# Substitutions in a nanobody designed against an archaeal PUA domain-containing protein

The target is a PUA domain-containing protein from Archaea: MSNSPDHLRKIRSIADYQLRRGAGEALFPKGVTVDLSPTTKRIRFISLNGELLATLKPTNSLFALTLAGASRLLKEFKPVTLRVIINKDVEEVIRHGNNVFSKHVISADNEIRPLDEVLVVNSGDTLLAVGRAILTGEEMLAFKRGIAVKIRRGVDGGNHE

The starting nanobody, numbered sequentially along its chain, is: QVQLQESGGGLVQPGGSLRLSCAASGFTFDDAFLRWYRQAPGEEREFVAFINSSSGSTNYADSVKGRFTISRDNGKNTLYLQMNSLKPEDTAVYFCVATLDVFSESWGQGTQVTVSS

Computed backbone of the complex, before any changes:
Amino acid sequence: MSNSPDHLRKIRSIADYQLRRGAGEALFPKGVTVDLSPTTKRIRFISLNGELLATLKPTNSLFALTLAGASRLLKEFKPVTLRVIINKDVEEVIRHGNNVFSKHVISADNEIRPLDEVLVVNSGDTLLAVGRAILTGEEMLAFKRGIAVKIRRGVDGGNHE
Amino acid sequence: QVQLQESGGGLVQPGGSLRLSCAASGFTFDDAFLRWYRQAPGEEREFVAFINSSSGSTNYADSVKGRFTISRDNGKNTLYLQMNSLKPEDTAVYFCVATLDVFSESWGQGTQVTVSS
Repeated sequence: MSNSPDHLRKIRSIADYQLRRGAGEALFPKGVTVDLSPTTKRIRFISLNGELLATLKPTNSLFALTLAGASRLLKEFKPVTLRVIINKDVEEVIRHGNNVFSKHVISADNEIRPLDEVLVVNSGDTLLAVGRAILTGEEMLAFKRGIAVKIRRGVDGGNHE
Repeated sequence: QVQLQESGGGLVQPGGSLRLSCAASGFTFDDAFLRWYRQAPGEEREFVAFINSSSGSTNYADSVKGRFTISRDNGKNTLYLQMNSLKPEDTAVYFCVATLDVFSESWGQGTQVTVSS
């Protein structure tokens, strides 16, 4: 029952609502596998050909993206959609999973809201990390202090608890 | 503490068989996203096989389809990879990989499989 058509429609709908219209098809193409928790019977893991794309959090029914899932969104949406663009001088530390501060943000999607999953990129639109917005896209550009994005995973490592 | 311990590797002739095991502890095995990867010398890690925790359905890399079978025993907290019709191209270190969420990815130490005449 893990691959029913209803599951694909549901996860795509959640992604469209959570992220942007069109994100569901981009993130979850036909052929993804949906894993349910054997304990709760709720959707938990979504993967494609064995590669994990996202997890669905049981507490709030929202996705947390892997780097693979983030990469799929990067390819589908043009800049600046879902992006937080950082300056070159912090690129290396962000790649290793350090948080993004407002002063490091040079551009951002104005439609970003707190708790959104965001793609952290350099000016060449290369993915550096995936994380969760603390500020809106406008606040990231307006504020000179504080954390703008809490990084979940950088492309060169870095785990956050 | 999450622990994954692979075993069952070794030297085998082309056409032979091996069964790899991955003993797991320190997490809820039934809820984990489980799969096998491999890495040949000088190459990137390569996906091998995946087993869905809820349905038991499987997915394989094209290079191993029809020859390898992934399975799990939830009673023993063990993931298996049955490898038949082995080829020199299958020579690699094989890793068991478990993910509980996007930040809780754990890799075993690996077990060497060498296929040569």

All structures and effects on binding described here are computed rather than measured.

## The CDR3 and CDR2 contacts

The first trial makes F103D in CDR3, where the phenylalanine rests against target R152. Predicted affinity rises, and the substitution is kept. The aspartate lies against the same arginine. No salt bridge is modelled, but a negative side chain may suit this positive neighbor better than an aromatic ring does.

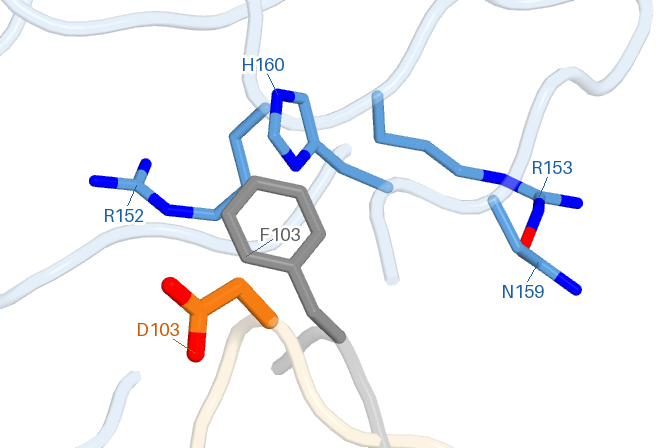
F103D, with the old side chain in gray, the new one in orange, and target R152, R153, N159 and H160 in blue. Dashes in these pictures mark polar contacts in a single prediction; a bond that most other predictions lack is treated as absent in the text.

Trial 2 combines N52L, S53R and S54G in CDR2 with T99S in CDR3. Binder N52 and S53 hydrogen-bond to target D35, S54 bonds to the backbone of target L36, and T99 grazes target F45 and L52. The set is computed to be favorable and is carried forward.

The new leucine sits against target S2, T33 and D35. The arginine keeps a backbone hydrogen bond to target D35, adds a salt bridge to it, and extends over P38, R44 and F45. The glycine bonds through its backbone to target D35 and the main chain of L36. Elsewhere, binder R35 and Y37 gain hydrogen bonds to the backbone of target G50, and binder D101 gains a salt bridge with target R44, while binder D31, F33 and N59 lose contact with target S37, L52 and N49, respectively. CDR2 may now fit the target strand more closely, although no single substitution can take the credit.

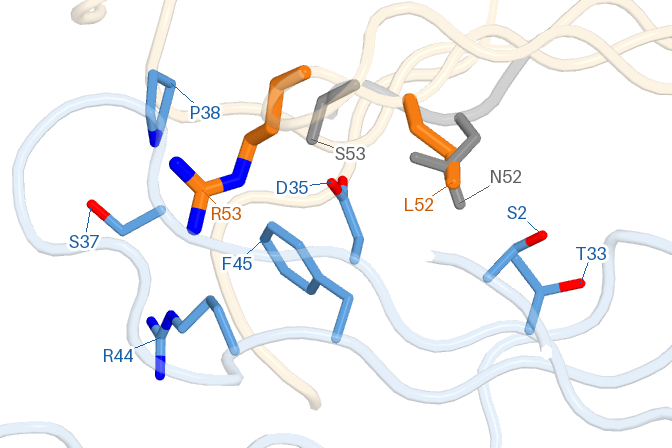
S53R and N52L beside target S2, T33, D35, P38, R44 and F45.

In trial 3, R35I, L52Y and D101N are made together. Binder R35 bonds to the backbone of target G50, and binder L52 touches target S2, T33 and D35. Binder D101 forms salt bridges with target R44 and K57 and a hydrogen bond with T55. Predicted affinity falls sharply against the best design so far, and the set is discarded. No reliable bound arrangement emerges, so lost polar bonds and crowding by the tyrosine remain only possible causes.

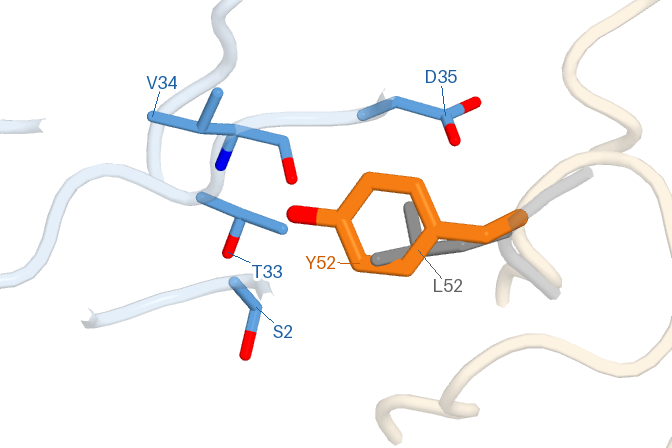
L52Y, overlaid on the earlier design's pose, with target S2, T33, V34 and D35.

## CDR1 and the loop backbones

Trial 4 tests F33L in CDR1, whose ring lies on target F45 and S47. The substitution is computed to be strongly unfavorable. Leucine still reaches target F45 and picks up target L52, but no longer meets S47. Since both side chains are hydrophobic, this patch probably prefers the broad, flat face of a ring.

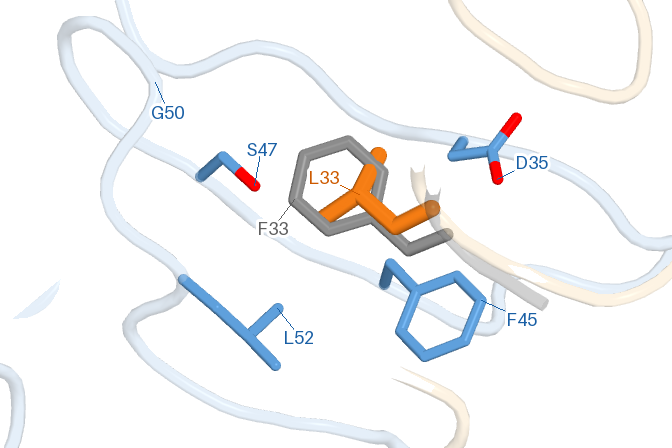
F33L among target F45, S47, G50 and L52.

G54D, L100F and D103G make up trial 5. The backbone of binder G54 bonds to target D35 and L36, that of binder L100 bonds to target R44, and binder D103 leans on target R152. A large fall in predicted affinity follows, and the nanobody cannot be placed with confidence. Glycine permits backbone angles that are difficult for other residues, so removing it from CDR2 and adding it to CDR3 could unsettle either loop, though the phenylalanine may also contribute.

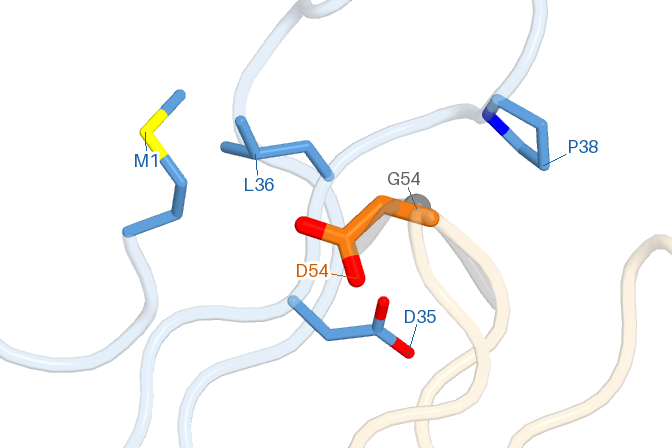
G54D near target M1, D35, L36 and P38.

Trial 6 introduces D103P alone, replacing the aspartate beside target R152. Predicted affinity falls steeply, with no dependable model of the complex. Phenylalanine and aspartate both support a bound pose here, which suggests that proline's rigid backbone and missing amide hydrogen matter beyond the loss of charge.

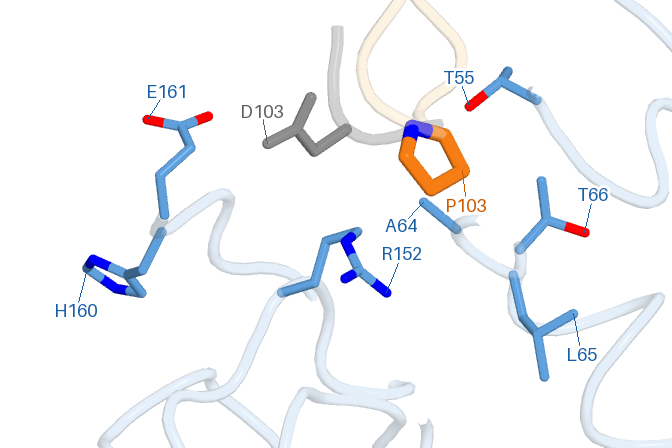
D103P with target T55, A64, L65, T66 and R152.

Trial 7 spans CDR1, CDR2 and CDR3 with R35L, G54R, D101L and D103E. In that order, the original residues contact the target at G50; at D35 and L36; at R44, T55 and K57; and at R152. The combination is computed to be highly unfavorable, and its pose is uncertain. Leucine side chains cannot make the polar bonds of arginine or aspartate, which is one plausible cost among several.

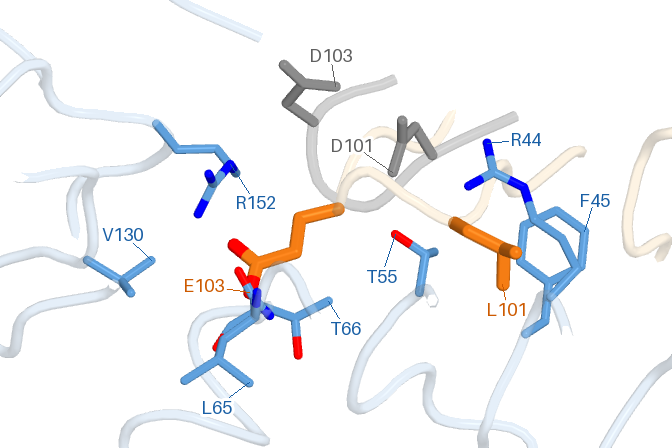
D101L and D103E, overlaid on the earlier design's pose, with target R44, F45, T55 and R152.

## CDR2 along the target strand at D35

In trial 8, R53K replaces the arginine that pairs with target D35 and lies across P38, R44 and F45. Predicted affinity falls a long way, and no trustworthy pose is found. Lysine retains the positive charge, so charge alone seems insufficient. Arginine's flat guanidinium group may fit this surface in a way that lysine's amine does not.

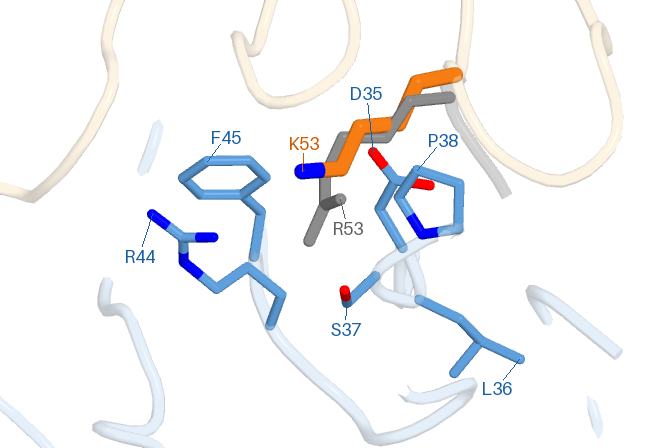
R53K next to target D35, P38, R44 and F45.

Trial 9, R53S, returns the same arginine, with its reach from target D35 to F45, to the starting serine. The reversion is computed to be unfavorable, though less so than lysine. Serine hydrogen-bonds to target D35 through backbone and side chain but gives up the wider packing, and binder D101 loses its salt bridge with target R44. These losses may explain the decline, while serine's short-range bond may offer some compensation that lysine lacks.

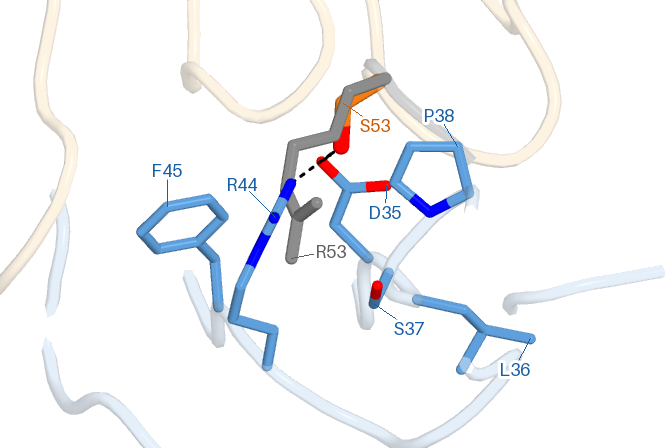
R53S with target D35, L36, S37, P38, R44 and F45.

Trial 10 makes L52A at the binder leucine that covers target S2, T33 and D35. There is a pronounced fall in predicted affinity. Alanine only brushes target T33 and D35. Binder G54 loses its main-chain bond to target L36, and binder R35 and Y37 release target G50, although binder F33 regains target L52. The leucine's bulk therefore appears to help seat the nanobody well beyond its own contact patch.

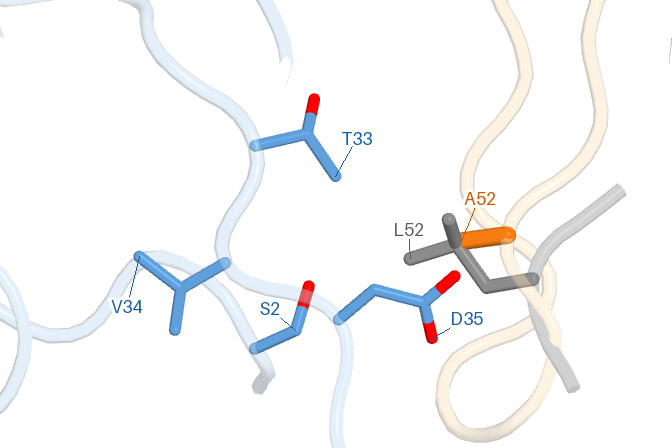
L52A facing target S2, T33, V34 and D35.

## CDR3 and its surroundings

E105V, in trial 11, alters a CDR3 glutamate that has no persistent contact with the target. It is computed to be very unfavorable, leaving the binding mode unresolved. The interface contacts do not explain this result, though an effect on the shape of CDR3 is possible.

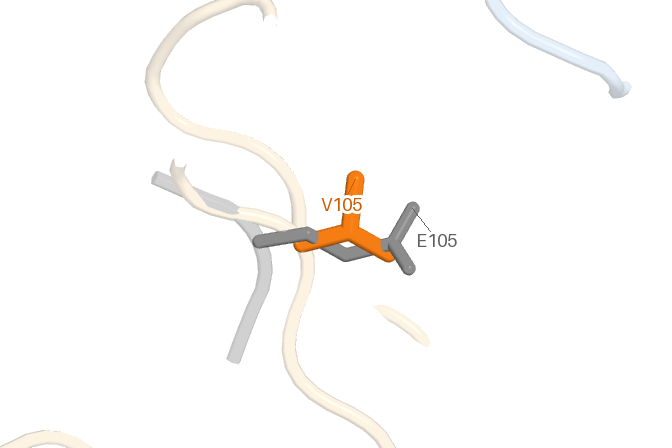
E105V, with no target residue near enough to be drawn.

Trial 12 joins F33Y, R53L, V102G and D103L. Binder F33 lies on target F45 and S47, and binder R53 spans target D35, P38, R44 and F45. Binder V102 nestles among target A54, T55, A64, L65, T66 and R152, the last of which also touches binder D103. Predicted affinity falls heavily, and no convincing complex is obtained. Glycine would leave the valine's site empty, but that cost cannot be separated from the other substitutions.

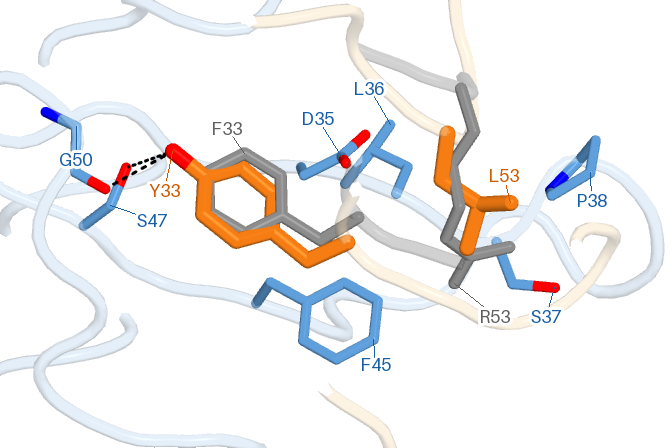
R53L and F33Y beside target D35, P38, F45, S47 and G50.

In trial 13, D101Q exchanges the aspartate that bridges target R44 and K57 and hydrogen-bonds to T55. This substitution is computed to be markedly unfavorable, with no reliable pose. Glutamine is neutral and longer, so the likely requirement is a compact negative group beside these basic target residues.

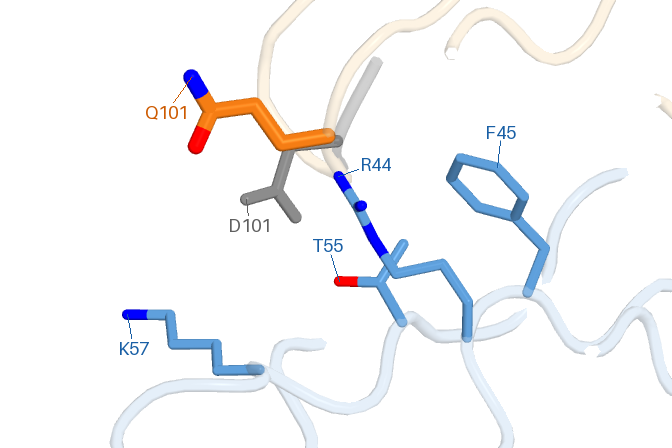
D101Q among target R44, F45, T55 and K57.

## The rim and the adjoining loop contacts

Trial 14 makes S55D in CDR2, where the serine has no stable target partner in the best design so far. Predicted affinity rises, and the substitution is retained. The aspartate makes only glancing contact with target S2, and binder R53 loses its salt bridge with target D35. These changes do not account for the gain, but they suggest that this salt bridge is dispensable.

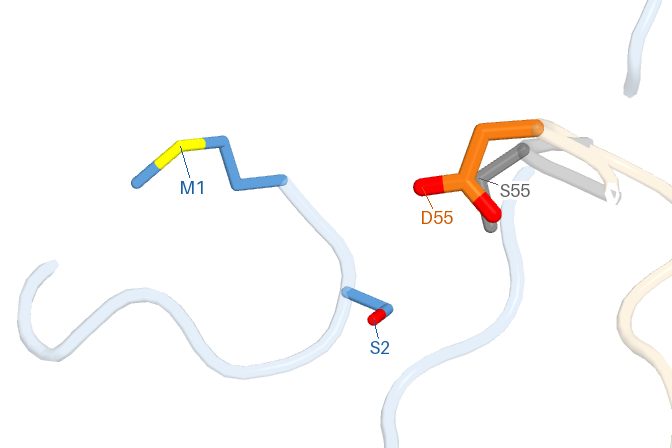
S55D near target M1 and S2.

Trial 15 applies T28A to a CDR1 threonine without lasting target contact. Predicted affinity is essentially unchanged, and the substitution is not adopted. Alanine likewise finds no partner, consistent with a position that contributes little. Binder R53 comes close to the similarly charged target R44 without an evident net penalty.

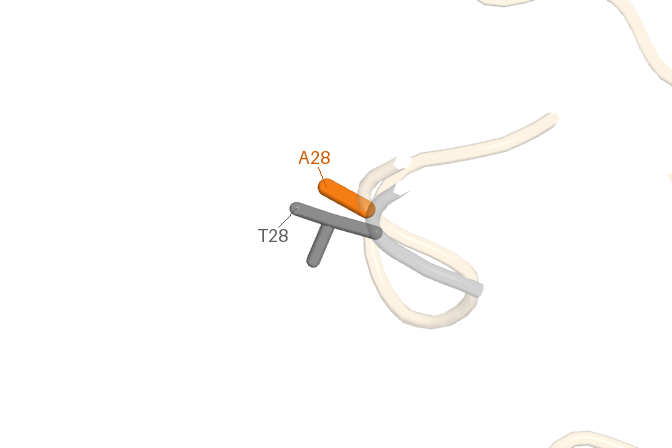
T28A, with no target residue within drawing range.

R53Y, S104W and E105N enter together in trial 16. Binder R53 now hydrogen-bonds to target D35 and the backbone of L36 while resting on P38, R44 and F45, whereas binder S104 and E105 have no steady partners. The set is computed to be unfavorable. Tyrosine covers a wider stretch and hydrogen-bonds to target S37, the tryptophan skims target H160, and the asparagine skims target L52 and H160. As with R53S, however, binder D101 loses its salt bridge with target R44, which may outweigh the added contact.

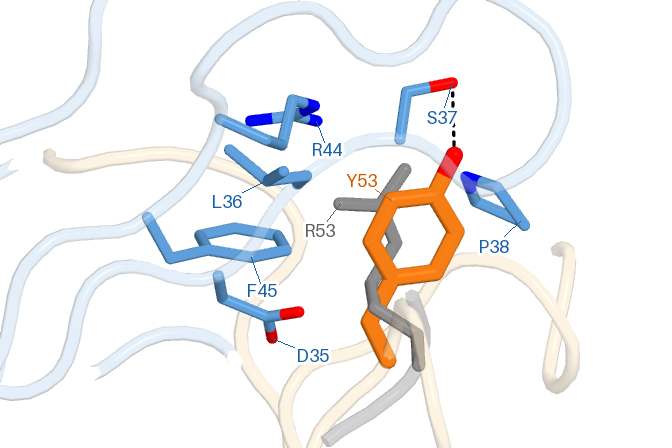
R53Y alongside target D35, L36, S37, P38, R44 and F45.

Trial 17 comprises L52V, D101I and V102Y. Binder L52 touches target T33 and D35, binder D101 bonds to target R44 and T55, and binder V102 occupies the site around target A64, L65 and T66. Predicted affinity falls substantially. The new valine retains only target D35, the isoleucine meets target R44, F45 and T55 without a salt bridge, and the tyrosine lies on target K57 instead of the former site. Binder R53 and L100 also lose their hydrogen bonds to target L36 and R44, respectively. Poorer shape matching and lost charge pairing may both contribute.

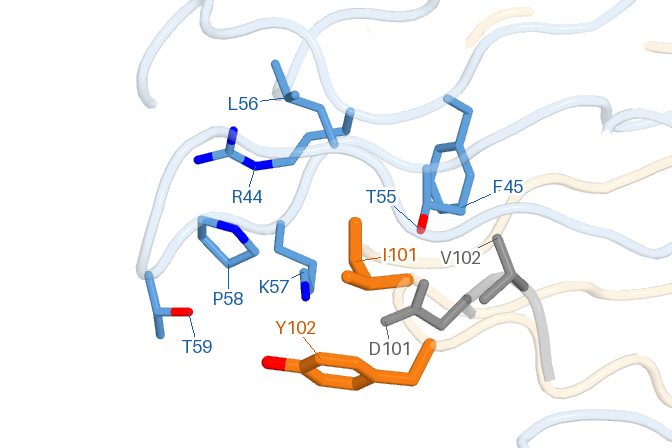
V102Y and D101I, with the old binder overlaid on the new pose, near target R44, F45, T55 and K57.

Trial 18 brings together F29I and D30S in CDR1 and S104N in CDR3, none of whose original residues consistently touches the target. The combination is computed to be favorable and is kept. The new residues also lack steady contacts, while binder L52 regains target S2 and binder R53 loses its bond to the backbone of target L36. An indirect effect on loop shape is conceivable, but the contacts offer no clear explanation.

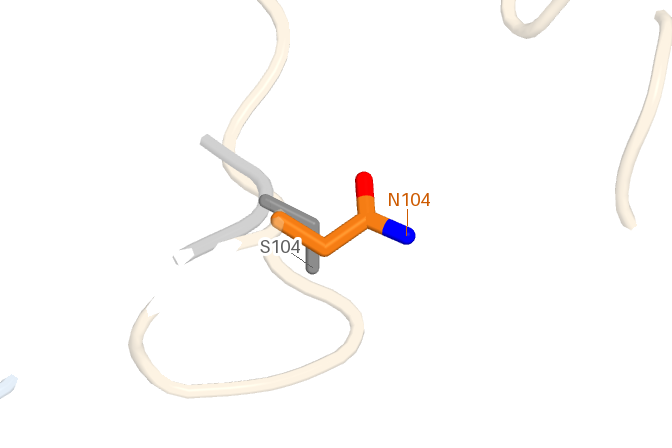
S104N, with no target residue close enough to show.

## The interface as a whole

The best design overall comes from trial 18 and carries F29I, D30S, N52L, S53R, S54G, S55D, T99S, F103D and S104N. Its modelled interface is confident, and its predicted affinity is far above that of the starting nanobody.

Its sequence is: QVQLQESGGGLVQPGGSLRLSCAASGFTISDAFLRWYRQAPGEEREFVAFILRGDGSTNYADSVKGRFTISRDNGKNTLYLQMNSLKPEDTAVYFCVASLDVDNESWGQGTQVTVSS

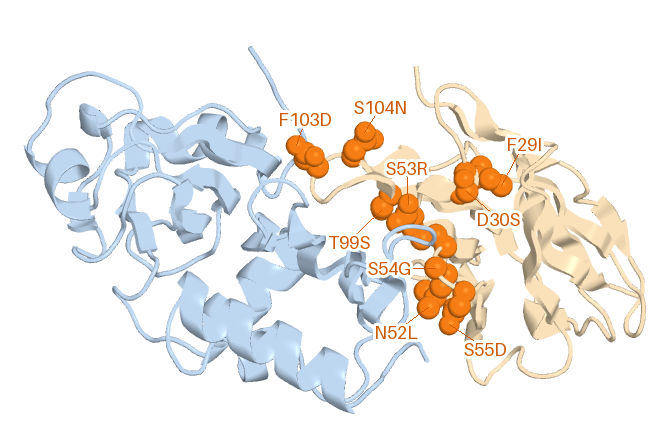
The final complex, with the target in pale blue, the binder in pale orange, and side chains that differ from the start as orange spheres.

The predictions favor a CDR2 that lies closely along target T33 to L36, with leucine-sized bulk at binder position 52, arginine at 53 and backbone hydrogen bonds from G54. In CDR1, they favor phenylalanine at 33 over target F45 and S47. Nearby, binder R35 and Y37 hold the backbone of target G50, with binder F47 on target N49 and G50 and binder F50 on target T33. In CDR3, the preferred pattern is aspartate at 101 beside target R44 and K57, a compact valine at 102 against target A64 to T66, and aspartate at 103 next to target R152. Aspartate at binder position 55 is also predicted to help.

The substitutions to avoid on this computed evidence are those that trim binder L52 to alanine, remove the ring of F33, replace R53 even with lysine, neutralize D101 or put proline at 103. Binder E105 is also best retained, since a residue without steady target contact can still matter greatly to predicted affinity.